Student: What surface does this antibody Fv cover on its target, a bacterial CRM domain-containing protein?

Target sequence: MPLTKNQTRYLRTLAHSLKPVVIVGQSGITKAVLDEIAGSLEHHELIKIKMHDAEREERSAMIKHVLQVTQAELVQVIGRIGIFYRRGEKARITLP

Starting design: VH: QVQLVQSGAEVKKPGASVKVSCKAFGYTFTDYAIHWVRQAPGQGLEWVGWISTSNGDTNYAQKFQGRVTMTRDTSISTAYMELSRLRSDDTAVYYCARNKPLRPVFAIWGQGTMVTVSS VL: DIQMTQSPSSVSASVGDRVTIACRASESVFNLLNWYQQRPGKAPQLLIYAASTLQSGVPSRFSGSGSGTDFTLTINSLQPEDFATYYCQQGYDLPLTFGGGTKLEIK

Folding the sequences together gives this model.
């Protein structure tokens, strides 16, 4: 379910004012954290996740894991913030 | 040089408690969680739990719940694991380990602390 | 709890041999599967993480593959220092769990 460039740009505009809803702590991304992310995606469809300080390679690996487990799409990465989208059962966001 | 250095071997009687220390060197202690893993003689590895060094939050494997307490002293970059009501099957080497950022992958291990429980 | 099953429990091999060790999870752990080497009397050392990513400083004769529930560690051209016990570990769900180990012995 890959996003088009136009859809990604639209989601970035919507995400601009959002606050992080999940913070990934020191023990890293576990099933409990992934379950929280999946629930947030189902409820909000578009979310920000804040990651603790780490090297770029480690952040990229965590992001890939989130995408693999939740089947979400990556909208943007800004520093320690990842922005993710997944359509819920009741679509709250209409993509262009 | 990133390193975890543990306290020395302990010999205890059943019913006693033991407290093992794990001192961190070469990195900012409060940036990474500390995990504890044990290994009985001739046996495999068993995760005991972890502690967040920044805020002290813990998670323990169910079999240790109620007997294990993990703490840390950030002023001396040291984590502790205390196991109470010891029994002979608690005889093991106890390791501390630091995970990789963002995932529980144990790249840095302490040298291990042998705890022997015998009557 | 996610059970990790390793096979074989032990293997005898000669220097230069290719050795394959299997690890199976009781439910999907995606690619969150790590491999450790433990030499006698020493702490475990990380070999491979994320199923197939080689840890810095680990010789290229080690490789990992698999995803989901079935994983493999392969040692190509076995060296004398490779005689050790190998453990897999899932990093997906708490409690974190290890396989029972595979002891690699020199023939």
């Amino acid at each position: 379910m890959p996003l088009t460039k136009n859809q990604t740009r639209y989601l970035r505009t919507l995400a601009h004012s959002l606050k992080p809803v999940v913070i990934v702590g020191q023990s890293g991304i576990t099933k409990a954290v992934l379950d929280e992310i999946a629930g947030s995606l189902e409820h909000h469809e578009l979310i920000k996740i804040k990651m603790h300080d780490a090297e770029r390679e480690e952040r990229s690996a965590m992001i890939k894991h989130v995408l693999q487990v939740t089947q979400a799409e990556l909208v943007q990465v800004i520093g320690r913030i990842g922005i993710f989208y997944r359509r819920g059962e009741k679509a709250r966001i209409t993509l262009p | 040089q990133v390193q975890l250095v543990q306290s020395g071997a302990e010999v205890k009687k059943p019913g006693a408690s033991v407290k093992v220390s794990c001192k961190a060197f070469g990195y900012t202690f409060t940036d990474y969680a500390i995990h504890w893993v044990r290994q009985a003689p001739g046996q495999g590895l068993e995760w005991v739990g972890w502690i967040s060094t920044s805020n002290g939050d813990t998670n323990y494997a169910q079999k240790f719940q109620g007997r294990v307490t993990m703490t840390r002293d950030t002023s001396i970059s040291t984590a502790y694991m205390e196991l109470s009501r010891l029994r002979s099957d608690d005889t093991a080497v106890y390791y501390c380990a630091r995970n990789k950022p963002l995932r529980p992958v144990f790249a840095i291990w302490g040298q291990g602390t042998m705890v022997t429980v015998s009557s | 709890d996610i059970q990790m099953t390793q096979s074989p429990s032990s293997v005898s091999a000669s220097v230069g041999d290719r050795v394959t060790i299997a690890c199976r999870a009781s439910e999907s752990v995606f690619n969150l599967l790590n491999w450790y080497q433990q030499r006698p009397g020493k702490a475990p050392q990380l070999l491979i993480y994320a199923a197939s990513t080689l840890q810095s400083g680990v010789p290229s004769r080690f490789s990992g593959s698999g995803s989901g529930t079935d994983f493999t560690l392969t040692i190509n051209s076995l060296q004398p220092e490779d005689f050790a016990t190998y453990y897999c570990q899932q990093g997906y769900d708490l409690p974190l769990t290890f396989g029972g180990g595979t002891k690699l012995e020199i023939k």

Tutor: It covers two loops and the neighboring helices, a mix of polar and hydrophobic side chains. The structures are computed, and every statement about binding is a prediction from the modeled interface, not a measurement. Numbering is sequential along each chain. H: and L: mark the binder's heavy and light chains, while residues without a prefix, such as the histidine H52, belong to the target.

Student: How does the candidate with Y to S at position H:32 and L to S at position H:102 fare?

Tutor: It is a large predicted loss, so the start remains the working design. H:Y32 only grazes Q26, but H:L102, in CDR-H3, nestles among V24, M51, H52, A54, R59 and M62. Losing that packing is a plausible cause, though the swaps come together and the candidate cannot be placed reliably on the target.

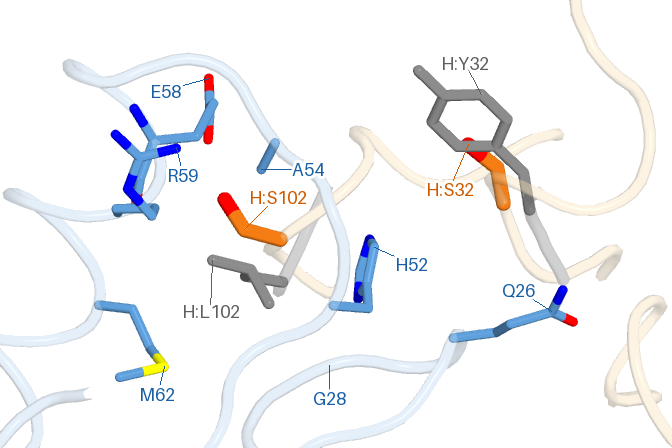
L to S at H:102 and Y to S at H:32, overlaid on the earlier pose near Q26, H52 and M62, with old side chains gray, new ones orange and target residues blue. The close-ups each come from a single predicted structure, whose polar contacts are dashed; some don't hold up in repeat predictions, and the text doesn't count them.

Student: What about S to N at position H:52 with N to S at position L:31?

Tutor: The pair is expected to enhance affinity and joins the working design. In CDR-H2, H:52 trades a hydrogen bond to Q26 for packing against it, and the H:A33 backbone gains a bond to Q26. L:31 stays peripheral, brushing Q68 but no longer H65. This candidate cannot separate the two effects.

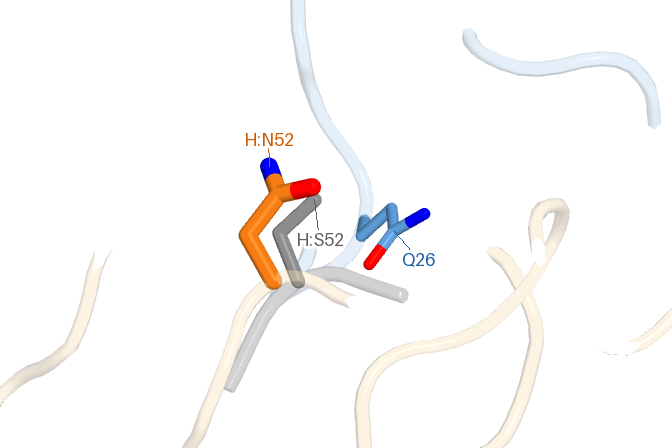
S to N at H:52, beside Q26.

Student: And Y to F at position L:92?

Tutor: That gives a predicted loss, so tyrosine stays. Both rings in this CDR-L3 position lie against K31 and L34, and both residues form a backbone hydrogen bond with K31. The hydroxyl seems to matter, but the contacts do not show why.

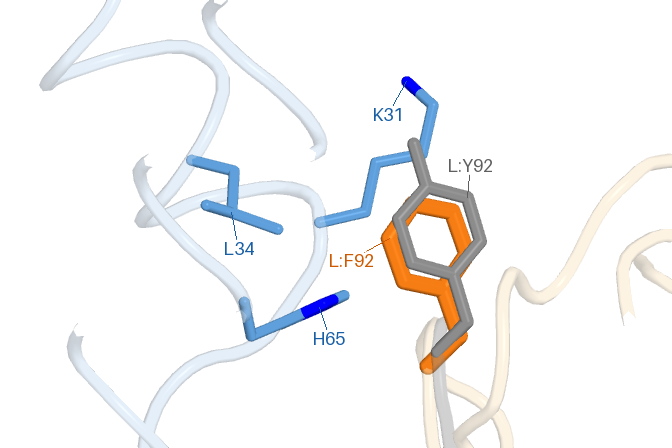
Y to F at L:92, near K31, L34 and H65.

Student: What happens with R to L at position H:103?

Tutor: A large predicted gain, and it is carried forward. Arginine makes a salt bridge with E58, whereas leucine rests against E58, A61 and M62. H:K100 also gains packing with E58 and H:P104 with I29, while L:S31 hydrogen bonds to Q68. This helix face probably suits a compact hydrophobic side chain better than a long charged one.

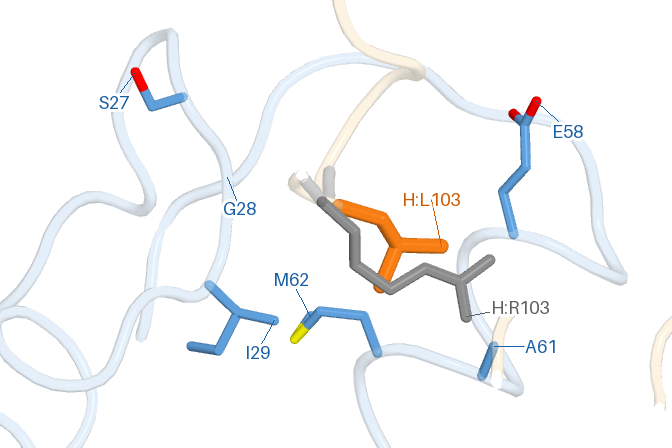
R to L at H:103, with I29, E58, A61 and M62.

Student: How about T to S at position H:30 plus S to T at position H:54?

Tutor: Predicted affinity is essentially unchanged, and neither is kept. H:30 bonds to Q26 through its backbone, which serine does too. H:T54 turns a faint contact with Q26 into a hydrogen bond, with no evident net benefit for the pair.

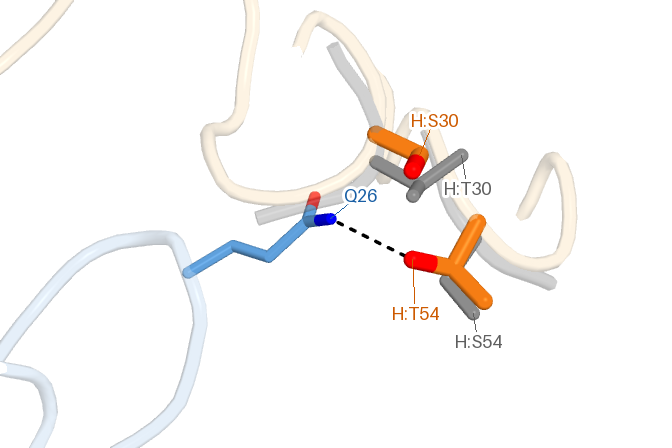
T to S at H:30 and S to T at H:54, around Q26.

Student: What comes of Y to H at position H:32 and L to I at position L:32?

Tutor: Affinity is expected to stay about level, so the working design stands. H:32 gives up packing against the target's H52 and only skims Q26, and H:P104 loses I29. At L:32, isoleucine meets H65 as leucine does.

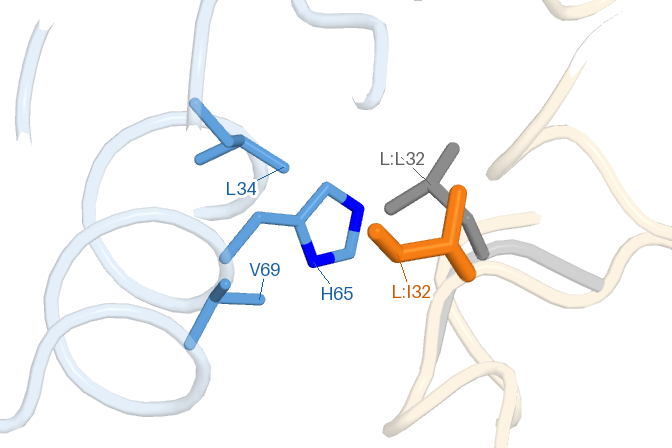
L to I at L:32, near L34, H65 and V69.

Student: And L to G at position H:102?

Tutor: It is expected to reduce affinity, so leucine stays. Glycine preserves the backbone hydrogen bond with I29 but has no side chain to set against V24, M51, A54, R59 and M62. H:P104 also loses I29. The backbone bond apparently cannot make up for an empty pocket.

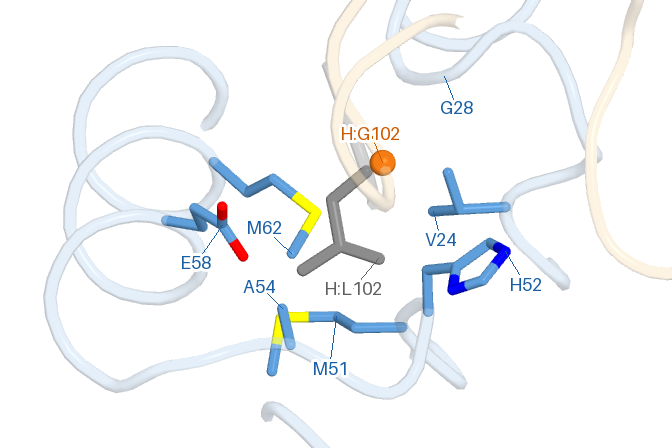
L to G at H:102, among V24, M51, A54 and M62.

Student: What of L to Y at position H:102 with L to R at position H:103?

Tutor: The predicted loss is large, and both are dropped. Tyrosine retains leucine's partners and adds others, including a hydrogen bond to the backbone of target H52. Arginine, however, loses the packing on E58, A61 and M62, and L:F30 loses H65 and Q68. Either ring bulk or the missing H:L103 could be responsible.

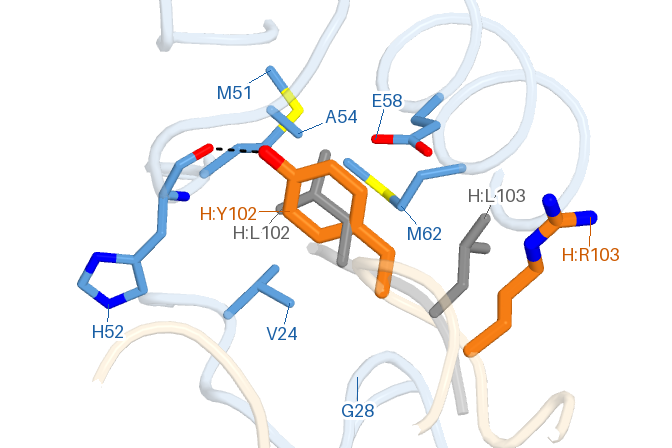
L to Y at H:102 and L to R at H:103, with H52, E58 and M62.

Student: What does L to I at position L:32 do alone?

Tutor: It is predicted to be about neutral and is not adopted. Either isomer leans on H65. L:Y49 picks up A61 and the L:A50 backbone bonds to K64, while L:F30 loses H65. The position seems to tolerate both shapes.

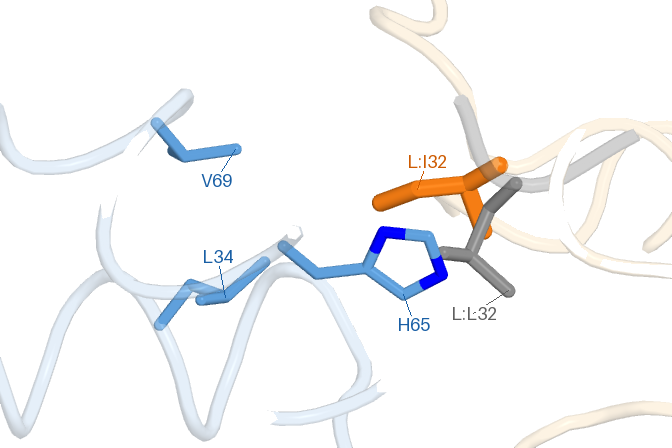
L to I at L:32, beside H65, with L34 and V69.

Student: How does L to W at position H:102 fare?

Tutor: It is expected to reduce affinity sharply and is set aside. Tryptophan keeps leucine's partners and reaches H52 and D53 as well, but H:L103 loses E58 and A61, and H:P104 loses I29. The big ring probably displaces the rest of the loop, so touching more residues need not mean fitting better.

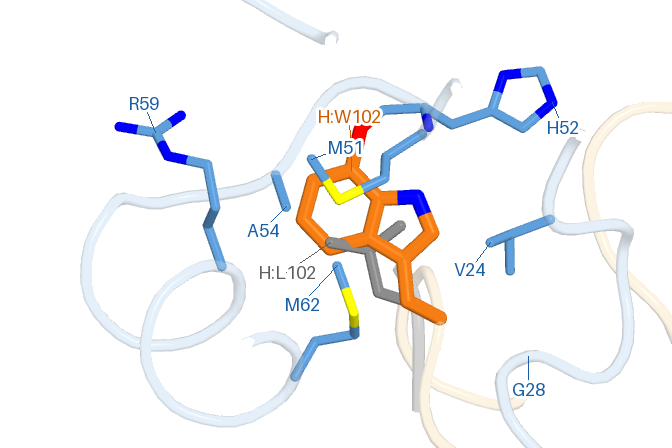
L to W at H:102, among V24, M51, H52, R59 and M62.

Student: And A to D at position H:107?

Tutor: This is a predicted gain, and it enters the working design. Neither residue makes lasting contact with the target, so the effect is presumably indirect, through the shape of CDR-H3. The backbones of H:L102 and H:L103 now hydrogen bond to E58. In exchange, E58 loses a salt bridge with H:K100 and packing with H:P101, and H:L102 leaves V24.

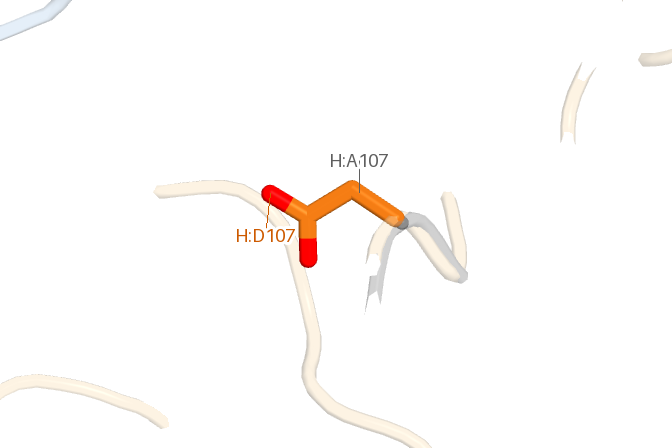
A to D at H:107, with no target residue close enough to draw.

Student: What about A to V at position H:33 and L to I at position H:102?

Tutor: Together they bring a large predicted loss, and neither stays. Valine keeps the Q26 contacts and adds S27. Isoleucine gains V24 but loses M51 and E58, and the backbone bond from H:L103 to E58 disappears. Branching close to the backbone may fit poorly, but both swaps introduce it, so the blame is unresolved.

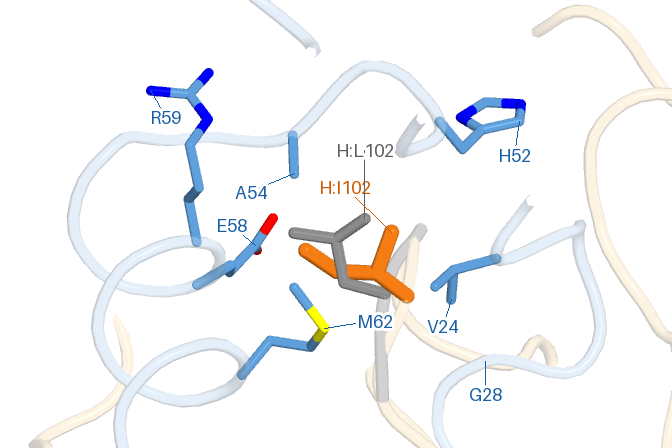
L to I at H:102, near V24, E58 and M62.

Student: What follows from N to S at position H:52?

Tutor: A predicted loss, so asparagine remains. Serine restores its hydrogen bond to Q26 in place of packing, while both CDR-H3 backbone bonds to E58 vanish. This isolates one half of the earlier paired swap and supports a contribution from H:N52 itself.

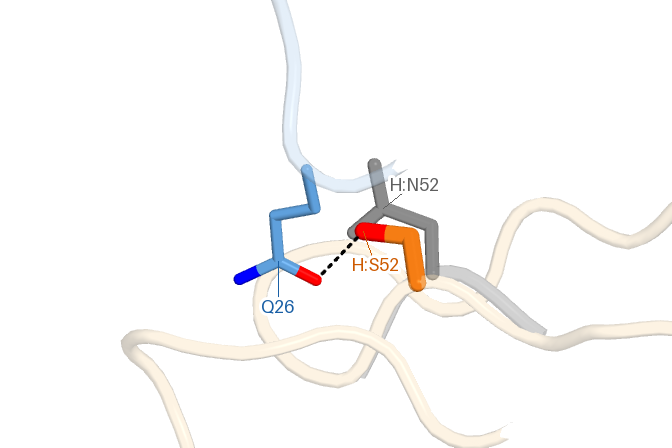
N to S at H:52, next to Q26.

Student: And Y to E at position L:92?

Tutor: That is expected to reduce affinity greatly and is not kept. Glutamate hydrogen bonds to H65, giving up tyrosine's backbone bond with K31 and its packing on K31 and L34. The CDR-H3 backbone bonds to E58 go too. A nearby lysine does not guarantee an acid a salt bridge.

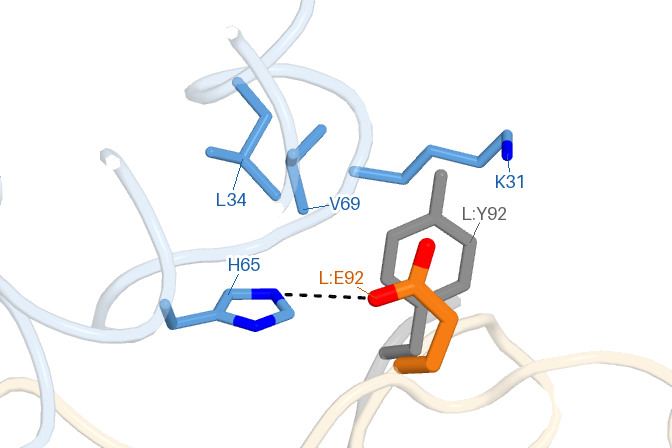
Y to E at L:92, with K31, L34 and H65.

Student: How do F to T at position L:30 and S to H at position L:31 turn out?

Tutor: They amount to a large predicted loss, leaving the working design as it is. Threonine keeps V69 and engages H65, but lacks phenylalanine's packing on Q68. Histidine still bonds to Q68, though without serine's backbone bond, and the CDR-H3 backbone bonds to E58 are lost. A looser hold on Q68 may contribute, through either swap.

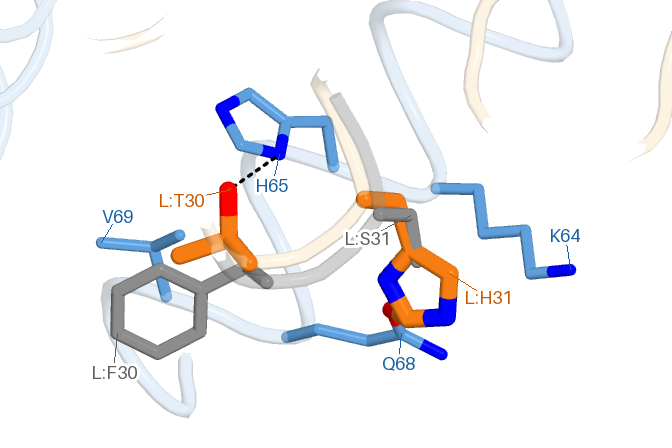
F to T at L:30 and S to H at L:31, along H65, Q68 and V69.

Student: What about L to R at position H:103 by itself?

Tutor: It is expected to reduce affinity substantially, so leucine holds its place. Arginine forms a salt bridge with E58 but sacrifices the backbone bond to it and the packing on E58, A61 and M62. H:P104 also loses I29. Again, close packing appears to be worth more here than charge pairing.

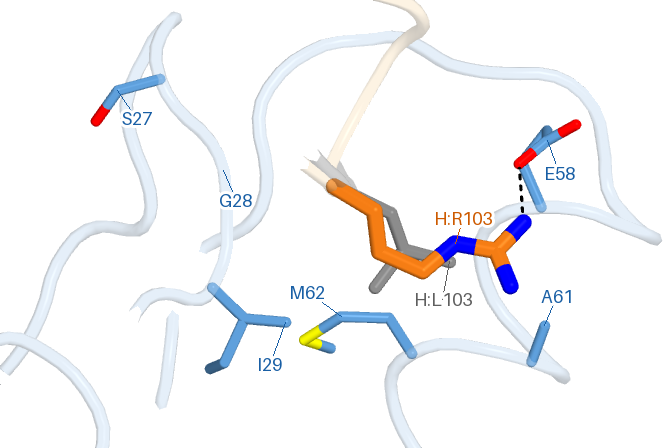
L to R at H:103, near I29, E58, A61 and M62.

Student: And S to Q at position H:54 with Y to L at position L:92?

Tutor: This candidate shows a large predicted loss and is discarded. H:54 hardly reaches Q26 either way. L:L92 retains the backbone bond with K31 but no longer packs against K31 or L34. That points toward the missing ring, though the swap is not tested alone.

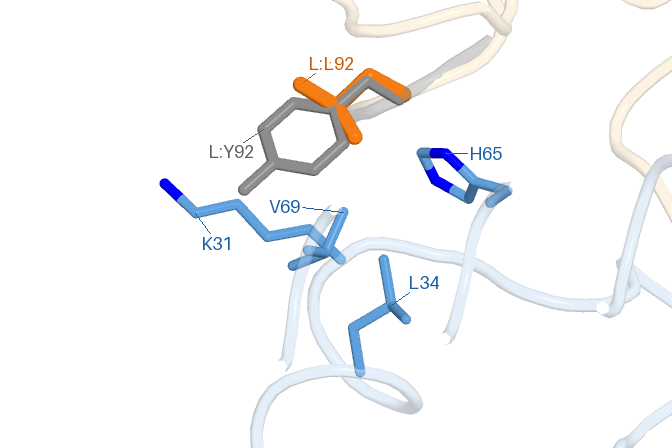
Y to L at L:92, near K31 and L34.

Student: What does Y to Q at position L:92 give?

Tutor: A predicted loss, so tyrosine is retained. Like glutamate, glutamine bonds to H65 and abandons K31 and L34. The setback is smaller than with glutamate, which suggests that negative charge adds a cost to losing the ring.

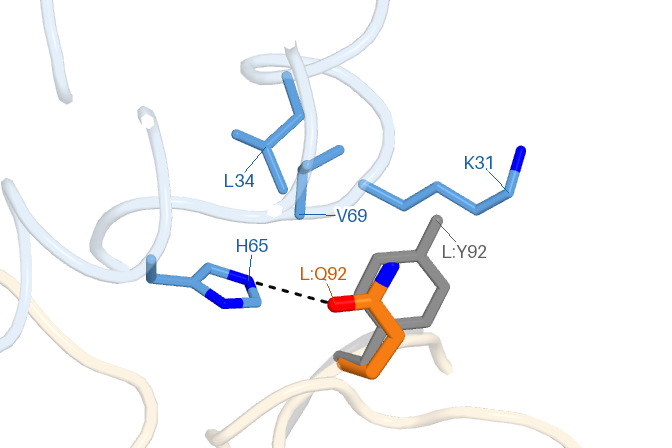
Y to Q at L:92, with K31, L34 and H65.

Student: Which design is best overall?

Tutor: The one carrying S to N at position H:52, R to L at position H:103, A to D at position H:107 and N to S at position L:31. It is a large predicted gain over the start, with a confidently modeled interface.

Final design: VH: QVQLVQSGAEVKKPGASVKVSCKAFGYTFTDYAIHWVRQAPGQGLEWVGWINTSNGDTNYAQKFQGRVTMTRDTSISTAYMELSRLRSDDTAVYYCARNKPLLPVFDIWGQGTMVTVSS VL: DIQMTQSPSSVSASVGDRVTIACRASESVFSLLNWYQQRPGKAPQLLIYAASTLQSGVPSRFSGSGSGTDFTLTINSLQPEDFATYYCQQGYDLPLTFGGGTKLEIK

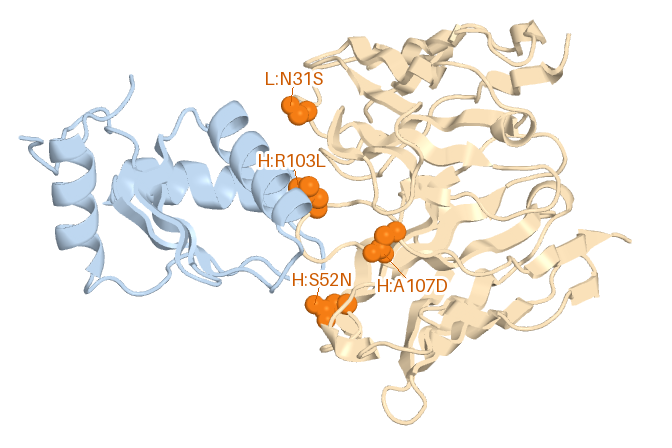
The whole final complex, with the target pale blue, the binder pale orange and side chains that differ from the start as orange spheres.

Student: So what does this target want from a binder?

Tutor: The predictions favor two leucines in CDR-H3: H:L102 in the pocket lined by M51, A54, R59 and M62, its backbone bonded to I29, and H:L103 against E58, A61 and M62. Aspartate at H:107 seems to help that loop indirectly. Around Q26, they favor asparagine at H:52 amid hydrogen bonds from H:T30, H:A33, H:T53 and H:N99. On the light chain, they prefer tyrosine at L:92 against K31 and L34, and the L:F30 and L:S31 pair beside Q68, while L:32 accepts leucine or isoleucine.

They argue against emptying or overfilling the H:102 pocket, placing arginine at H:103, or replacing L:Y92, even with phenylalanine. On this surface, trading well-fitted packing for a side-chain hydrogen bond or salt bridge is generally expected to reduce affinity.